# Designing a minibinder for a DUF7716 protein

A tyrosine on a strand of the target offers a binder both an aromatic ring to lean on and a hydroxyl for hydrogen bonding. Around it lie a small hydrophobic patch, an acidic loop and a helix bearing aspartates. The target is a DUF7716 domain-containing protein from Bacillota, possibly just one domain of it, and the binder is a helical miniprotein of 94 residues.

Target sequence: MGKLIELREVLLNATDFNWEDSLFLSSSEKWSLSSQCFLFNLDDLEDDEDLPKFAIDSDFIYVLSMADVQDIVDNAQQQLLKCSELELFQAFHYYIKNDAFISFT

Starting binder: SEEEQRRELTRLLDEFEDILEERGVPAAVKLHYLKFRDDVKHMFRRVDDPEERRRLLEELADEFEDIMKRRGASEEDIRLFREFREKLREVLAR

All structures and outcomes here are computed predictions rather than measurements, and real binding may differ. Every substitution is made in the binder, and each design is built from and compared with the working design, the best one so far.

## The acidic loop

Q: Binder Arg71, on helix 3, hydrogen-bonds to the target's loop backbone at Leu45, Glu46, Asp47 and Glu49. What does Arg71Lys do?

A: It is disfavored by the calculation. Lysine keeps the other loop bonds but misses Leu45, and binder Leu34 loses its backbone bond to target Tyr62. Arginine's broad guanidinium group probably spans the loop's carbonyls better than a single amine.

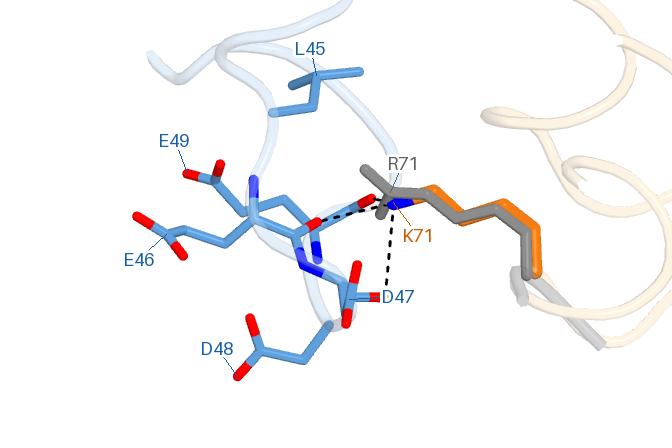
Arg71Lys is shown with the old side chain in gray, the new one in orange and target Leu45 to Glu49 in blue. Each close-up shows one of several predicted models, with close polar atoms joined by dashes; the text follows the consensus of the predictions, so the two can differ.

Q: Binder Lys35, on helix 2, rests against target Glu20 and Leu42, while Arg71 holds the loop. How do Lys35Asn and Arg71Asn fare together?

A: The design is far inferior by the score. The binder cannot be placed reliably, so there are no new contacts to read. Removing two long, positive side chains plausibly hurts on this acidic surface, though their effects cannot be separated.

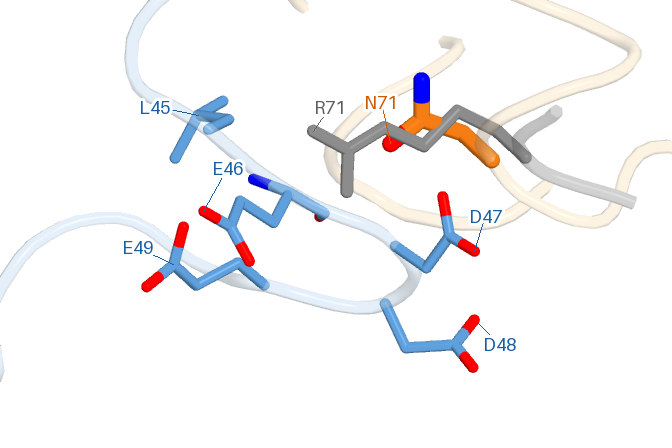
Arg71Asn is shown beside target Leu45 to Glu49.

Q: What happens when Arg71Leu puts a hydrocarbon in place of the loop-bonding arginine?

A: The calculation disfavors it. Leucine only grazes target Glu46 and Asp47, and its side chain cannot donate hydrogen bonds. Binder Ala27 also leaves target Asp50 and Leu51, and binder Ala28 loses its backbone bond to Asp50, suggesting that arginine helps hold the loop against helix 2.

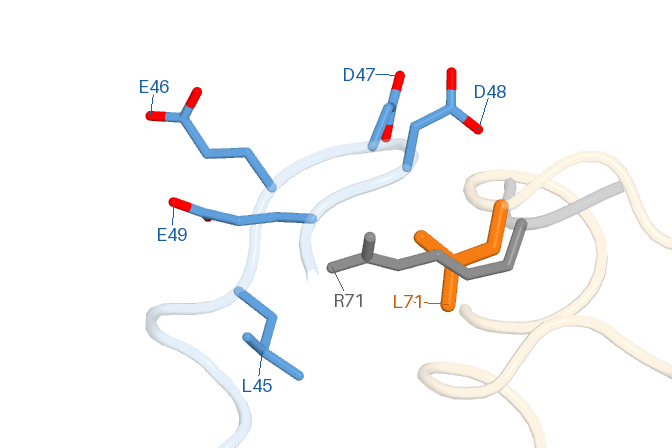
Arg71Leu appears with target Leu45 to Glu49.

Q: Binder Arg46 forms salt bridges with target Asp71 and Asp74, and binder Arg71 bonds to the loop. What follows from Arg46Tyr with Arg71Asn?

A: This design is inferior by the score. Tyrosine lies against Asp71 without pairing its charge, and asparagine bonds only to the backbone of target Asp48. Binder Ala28 also parts from target Asp50. Either the lost salt bridges or the shorter reach into the loop could be responsible.

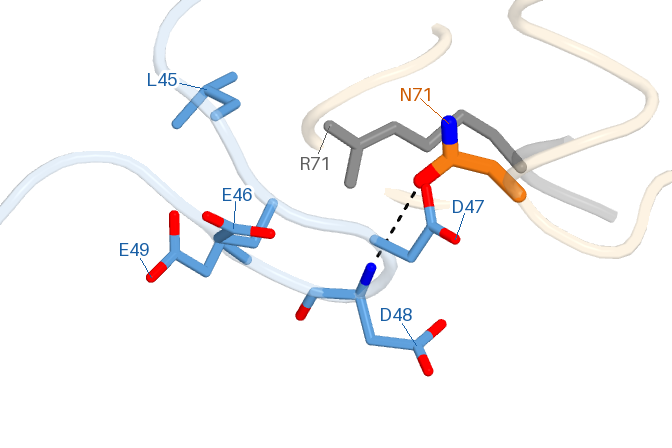
This view shows Arg71Asn and target Leu45 to Glu49.

Q: Binder Arg6 brushes target Asp99, while binder Ala28 sits against target Asp50, their backbones hydrogen-bonded. How does the design respond to Arg6Val and Ala28Glu?

A: It is strongly disfavored by the calculation, and no dependable arrangement of the complex emerges. A glutamate beside the acidic loop may be repelled, although losing the charge of Arg6 could also matter. The starting binder remains the working design.

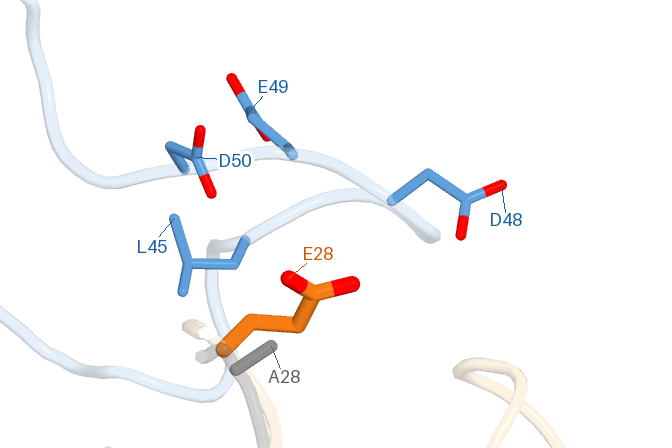
Ala28Glu is shown with target Leu45, Asp48, Glu49 and Asp50.

## Helix 1 and the strand tyrosine

Q: Binder Asp14, on helix 1, makes no lasting contact with the target. What is the effect of Asp14Ser?

A: The calculation favors it, and it becomes the working design. Serine makes no lasting contact either, though binder Asp38 now packs against target Ser65. The contacts do not readily explain the gain, but removing a negative charge may ease long-range repulsion from the target.

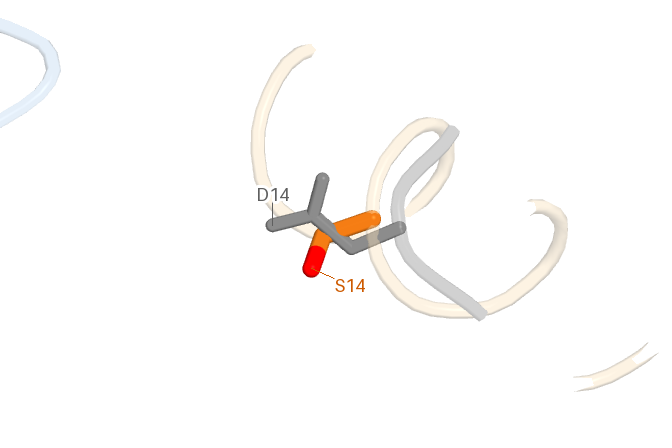
Asp14Ser is shown with no target residue near enough to draw.

Q: Binder Leu34 leans on target Tyr62 and bonds to it through its backbone, while binder Arg70 pairs with target Asp47. What do Leu34Lys and Arg70Lys bring?

A: The result is inferior by the score. Lys70 keeps the salt bridge and Lys34 still touches Tyr62, but the backbone bond is gone. Binder Asp38 also loses contacts with target Ser65 and Asp68. Leucine may seat helix 2 better against the ring, although neither substitution is tested alone.

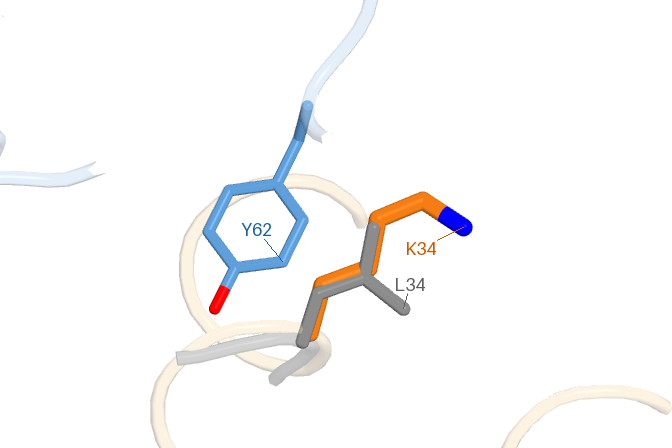
Leu34Lys is shown beside target Tyr62.

## The aspartates around the site

Q: Binder Arg46 pairs with target Asp71 and Asp74, whereas binder Asp48 and Glu63 have no steady partners on the target. How do Arg46Gln, Asp48Lys and Glu63Lys fare?

A: Together they are superior by the score, and all three enter the working design. Gln46 hydrogen-bonds to Asp71, Lys63 forms a salt bridge with target Asp43, and Lys48, in a binder loop, stays free. Binder Lys35 gains contact with target Ser65, while the contact with target Leu51 and the backbone bond to target Asp50 lapse. Turning two acids into lysines plausibly suits this surface, but no single substitution can take the credit.

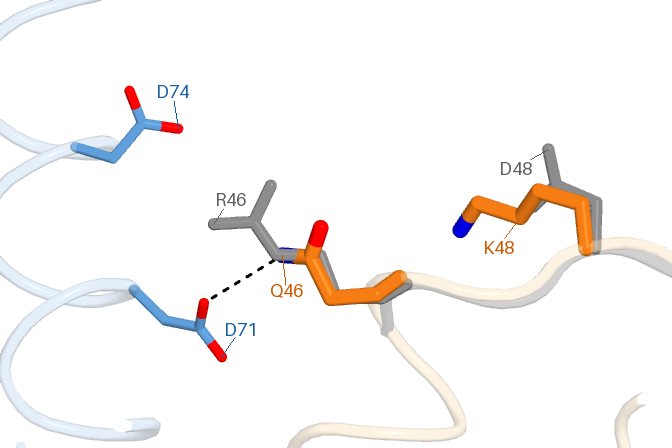
Arg46Gln and Asp48Lys appear with target Asp71 and Asp74.

Q: Target Asp99 touches binder Thr10 and forms a salt bridge with binder Lys41. What comes of Thr10Val with Lys41Met?

A: The pair is favored by the calculation and is carried forward. Valine keeps the contact with Asp99, while methionine gives up the salt bridge and only skims target Tyr95. Binder Asp38 gains packing against target Leu64, so helix 2 may settle more snugly. Otherwise the contacts explain little.

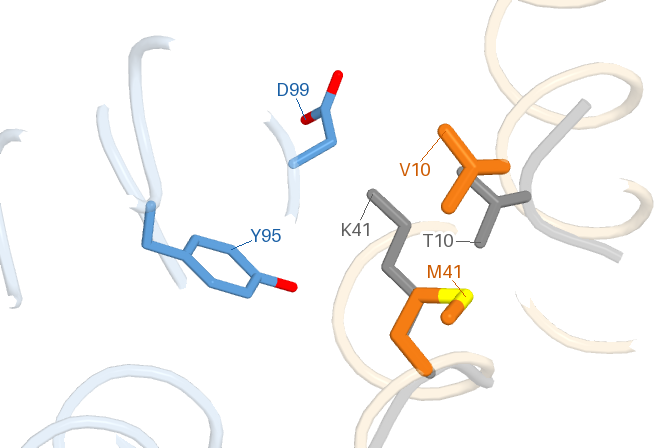
Lys41Met and Thr10Val are shown with target Tyr95 and Asp99.

Q: Binder His32 rests on target Leu42, binder Met41 skims target Tyr95, and binder Gln46 bonds to target Asp71. What happens with His32Arg, Met41Arg and Gln46Arg?

A: By the score, the design is far inferior. Arg32 stays on Leu42 and pairs with target Asp43, Arg41 pairs with target Asp68 and Asp99, and Arg46 with target Asp71 and Asp74. Yet binder Arg6 loses a bond to the Asp99 backbone, binder Leu34 its bond to target Tyr62, and binder Ala27 its contact with target Asp50. The bulky arginines may make their salt bridges at the expense of the overall fit.

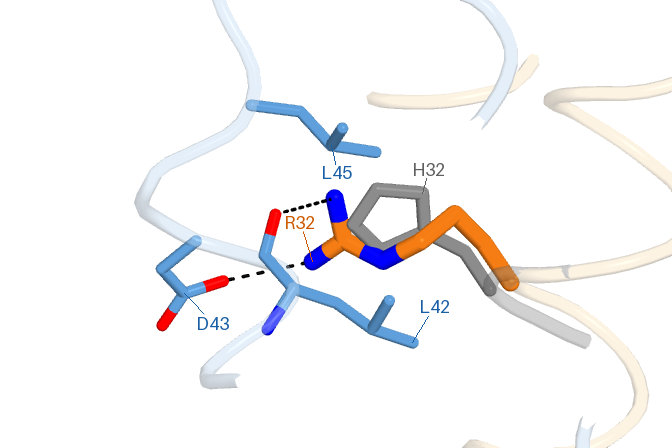
His32Arg appears with target Leu42, Asp43 and Leu45.

## The loop and the strand

Q: Binder Ala28 touches target Asp50. Binder Arg71 now bonds to the backbone of target Glu46, Asp47 and Glu49 and lies against Asp47. What do Ala28Asp and Arg71Ile do?

A: They are disfavored by the calculation. Aspartate scarcely reaches target Asp48, isoleucine finds no steady partner, and binder Ala27 leaves Asp50. The loop probably suits neither an added negative charge nor a side chain unable to donate hydrogen bonds.

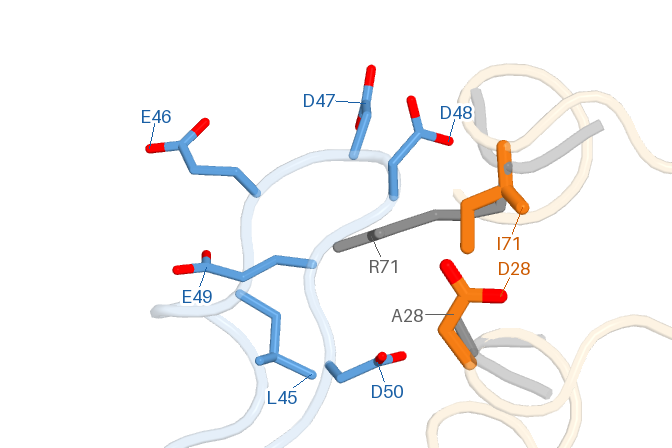
Arg71Ile and Ala28Asp are shown with target Leu45 to Asp50.

Q: Binder Ile67 has no consistent target contact and sits a helical turn from the loop-bonding Arg71. How does Ile67Val with Arg71Lys compare?

A: It is about level by the score, and the working design stays as it is. Valine makes no steady contact, lysine bonds to the backbone of target Asp47 and Glu49, and binder Ala27 leaves target Asp50. Lysine therefore seems adequate in some settings, though it is unclear whether Val67 or the earlier substitutions make it tolerable here.

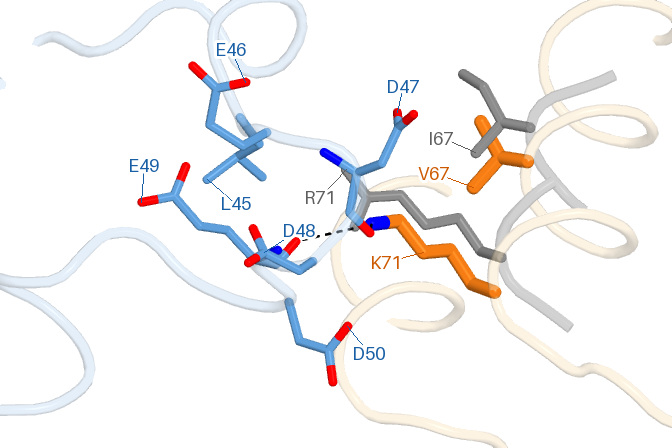
Arg71Lys and Ile67Val appear with target Leu45 to Asp50.

Q: Binder Asp38 hydrogen-bonds to target Tyr62 and the Ser65 backbone, and also nestles against target Leu64 and the like-charged Asp68. Binder Asp39 grazes Ser65, and Arg71 holds the loop. What results from Asp38Ser, Asp39Thr and Arg71Lys?

A: The calculation strongly disfavors the combination. Ser38 bonds to Asp68 but lets go of the strand, Thr39 meets target Trp19, and Lys71 retains the loop bonds. Binder Lys35 gains polar contacts with target Glu20, Asn41 and Asp43, while helix 1 loses its hold on target Asp99. Since lysine can be tolerated at position 71, losing the Asp38 network is a likely but unproven cause.

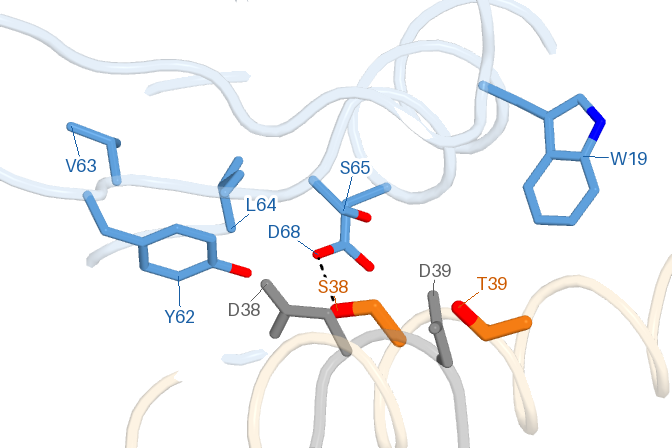
Asp38Ser and Asp39Thr are shown with target Trp19, Tyr62 to Ser65, and Asp68.

Q: With binder Leu34 on target Tyr62 and binder Arg71 on the loop, what is the effect of Leu34Glu and Arg71His?

A: The design is far inferior by the score. Glutamate touches Tyr62 without the backbone bond, and histidine bonds only to the backbone of target Asp47. Binder Arg70 gains packing on Asp47, but binder Ala27 and Ala28 leave target Asp50. Added negative charge and a shorter loop anchor may both contribute.

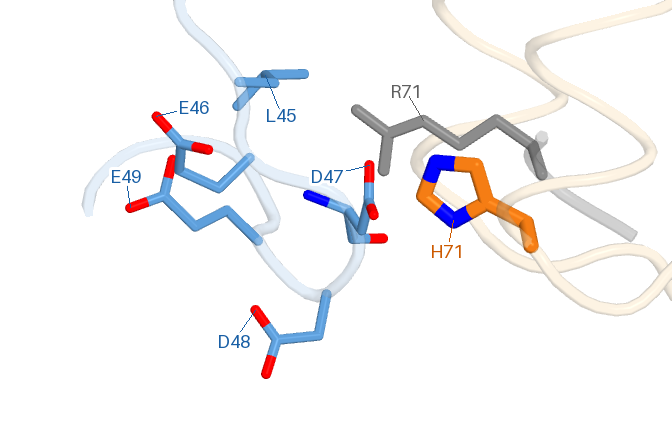
Arg71His is shown beside target Leu45 to Glu49.

## The target helix around Ala67

Q: Binder His42 lies against target Ala67 and hydrogen-bonds to target Asp71. How does His42Trp fare?

A: It is disfavored by the calculation. Tryptophan keeps the Ala67 contact but loses the hydrogen bond. Binder Leu34 also loses its bond to target Tyr62, and binder Asp38 its packing on target Ser65 and Asp68. The larger ring probably nudges helix 2 out of position.

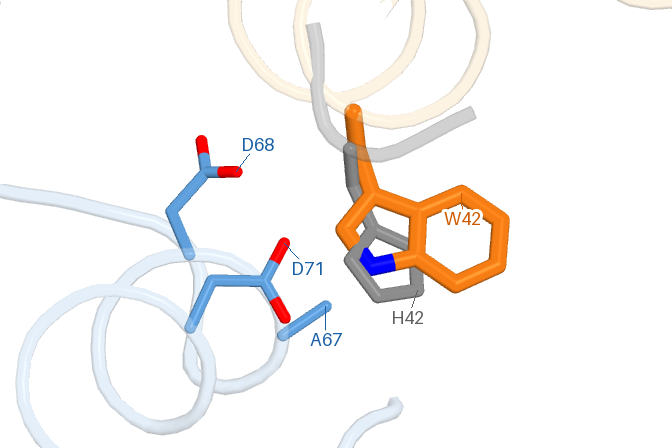
His42Trp appears with target Ala67, Asp68 and Asp71.

Q: Binder His32 covers target Leu42, and binder His42 links target Ala67 and Asp71. What do His32Val and His42Ser do?

A: The pair is far inferior by the score. Valine hardly reaches Leu42, and serine only brushes target Ala67, Asp68 and Asp71. Binder Leu31 comes off target Tyr62, and binder Ala27 and Ala28 off target Asp50. Both replacements seem too short for their places, though their shares of the loss are unknown.

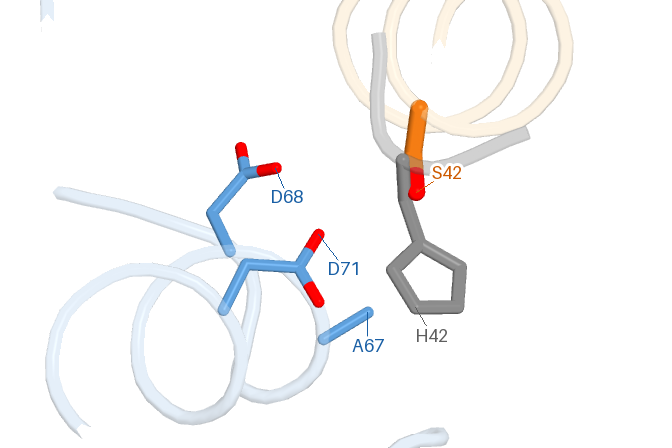
His42Ser is shown with target Ala67, Asp68 and Asp71.

## The whole interface

The best design carries Thr10Val, Asp14Ser, Lys41Met, Arg46Gln, Asp48Lys and Glu63Lys. It is far superior to the starting binder by the score, and its interface is predicted with confidence.

Final binder: SEEEQRRELVRLLSEFEDILEERGVPAAVKLHYLKFRDDVMHMFRQVKDPEERRRLLEELADKFEDIMKRRGASEEDIRLFREFREKLREVLAR

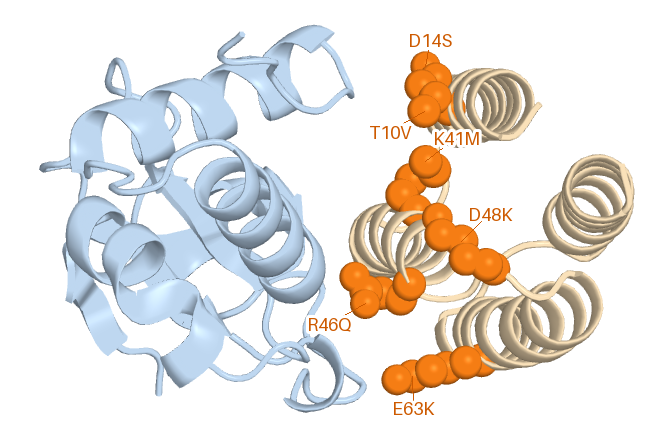
The final complex shows the target in pale blue and the binder in pale orange, with side chains that differ from the start as orange spheres.

The predictions favor a binder whose helix 2 lies closely along the target. Binder Leu31 and Leu34 supply hydrophobic side chains for the patch of target Phe24, Leu42 and Tyr62, with binder His32 and Lys35 alongside. Binder Asp38 hydrogen-bonds to the strand, and the medium-sized polar ring of His42 fits the target helix. Binder Arg45, never varied here, pairs with target Asp68 and Asp71.

At the acidic loop, the predictions favor a small residue at binder position 28 and a long, positive hydrogen-bond donor at 71, most dependably arginine. They also favor fewer acids at the periphery, as in the combination that places binder Lys63 beside target Asp43.

The features to avoid, often judged only in combination, are acids at binder positions 28 and 34, short or hydrophobic side chains at 71, and much larger or smaller ones at 42. Extra salt bridges are not expected to strengthen binding if they come at the cost of the surrounding fit.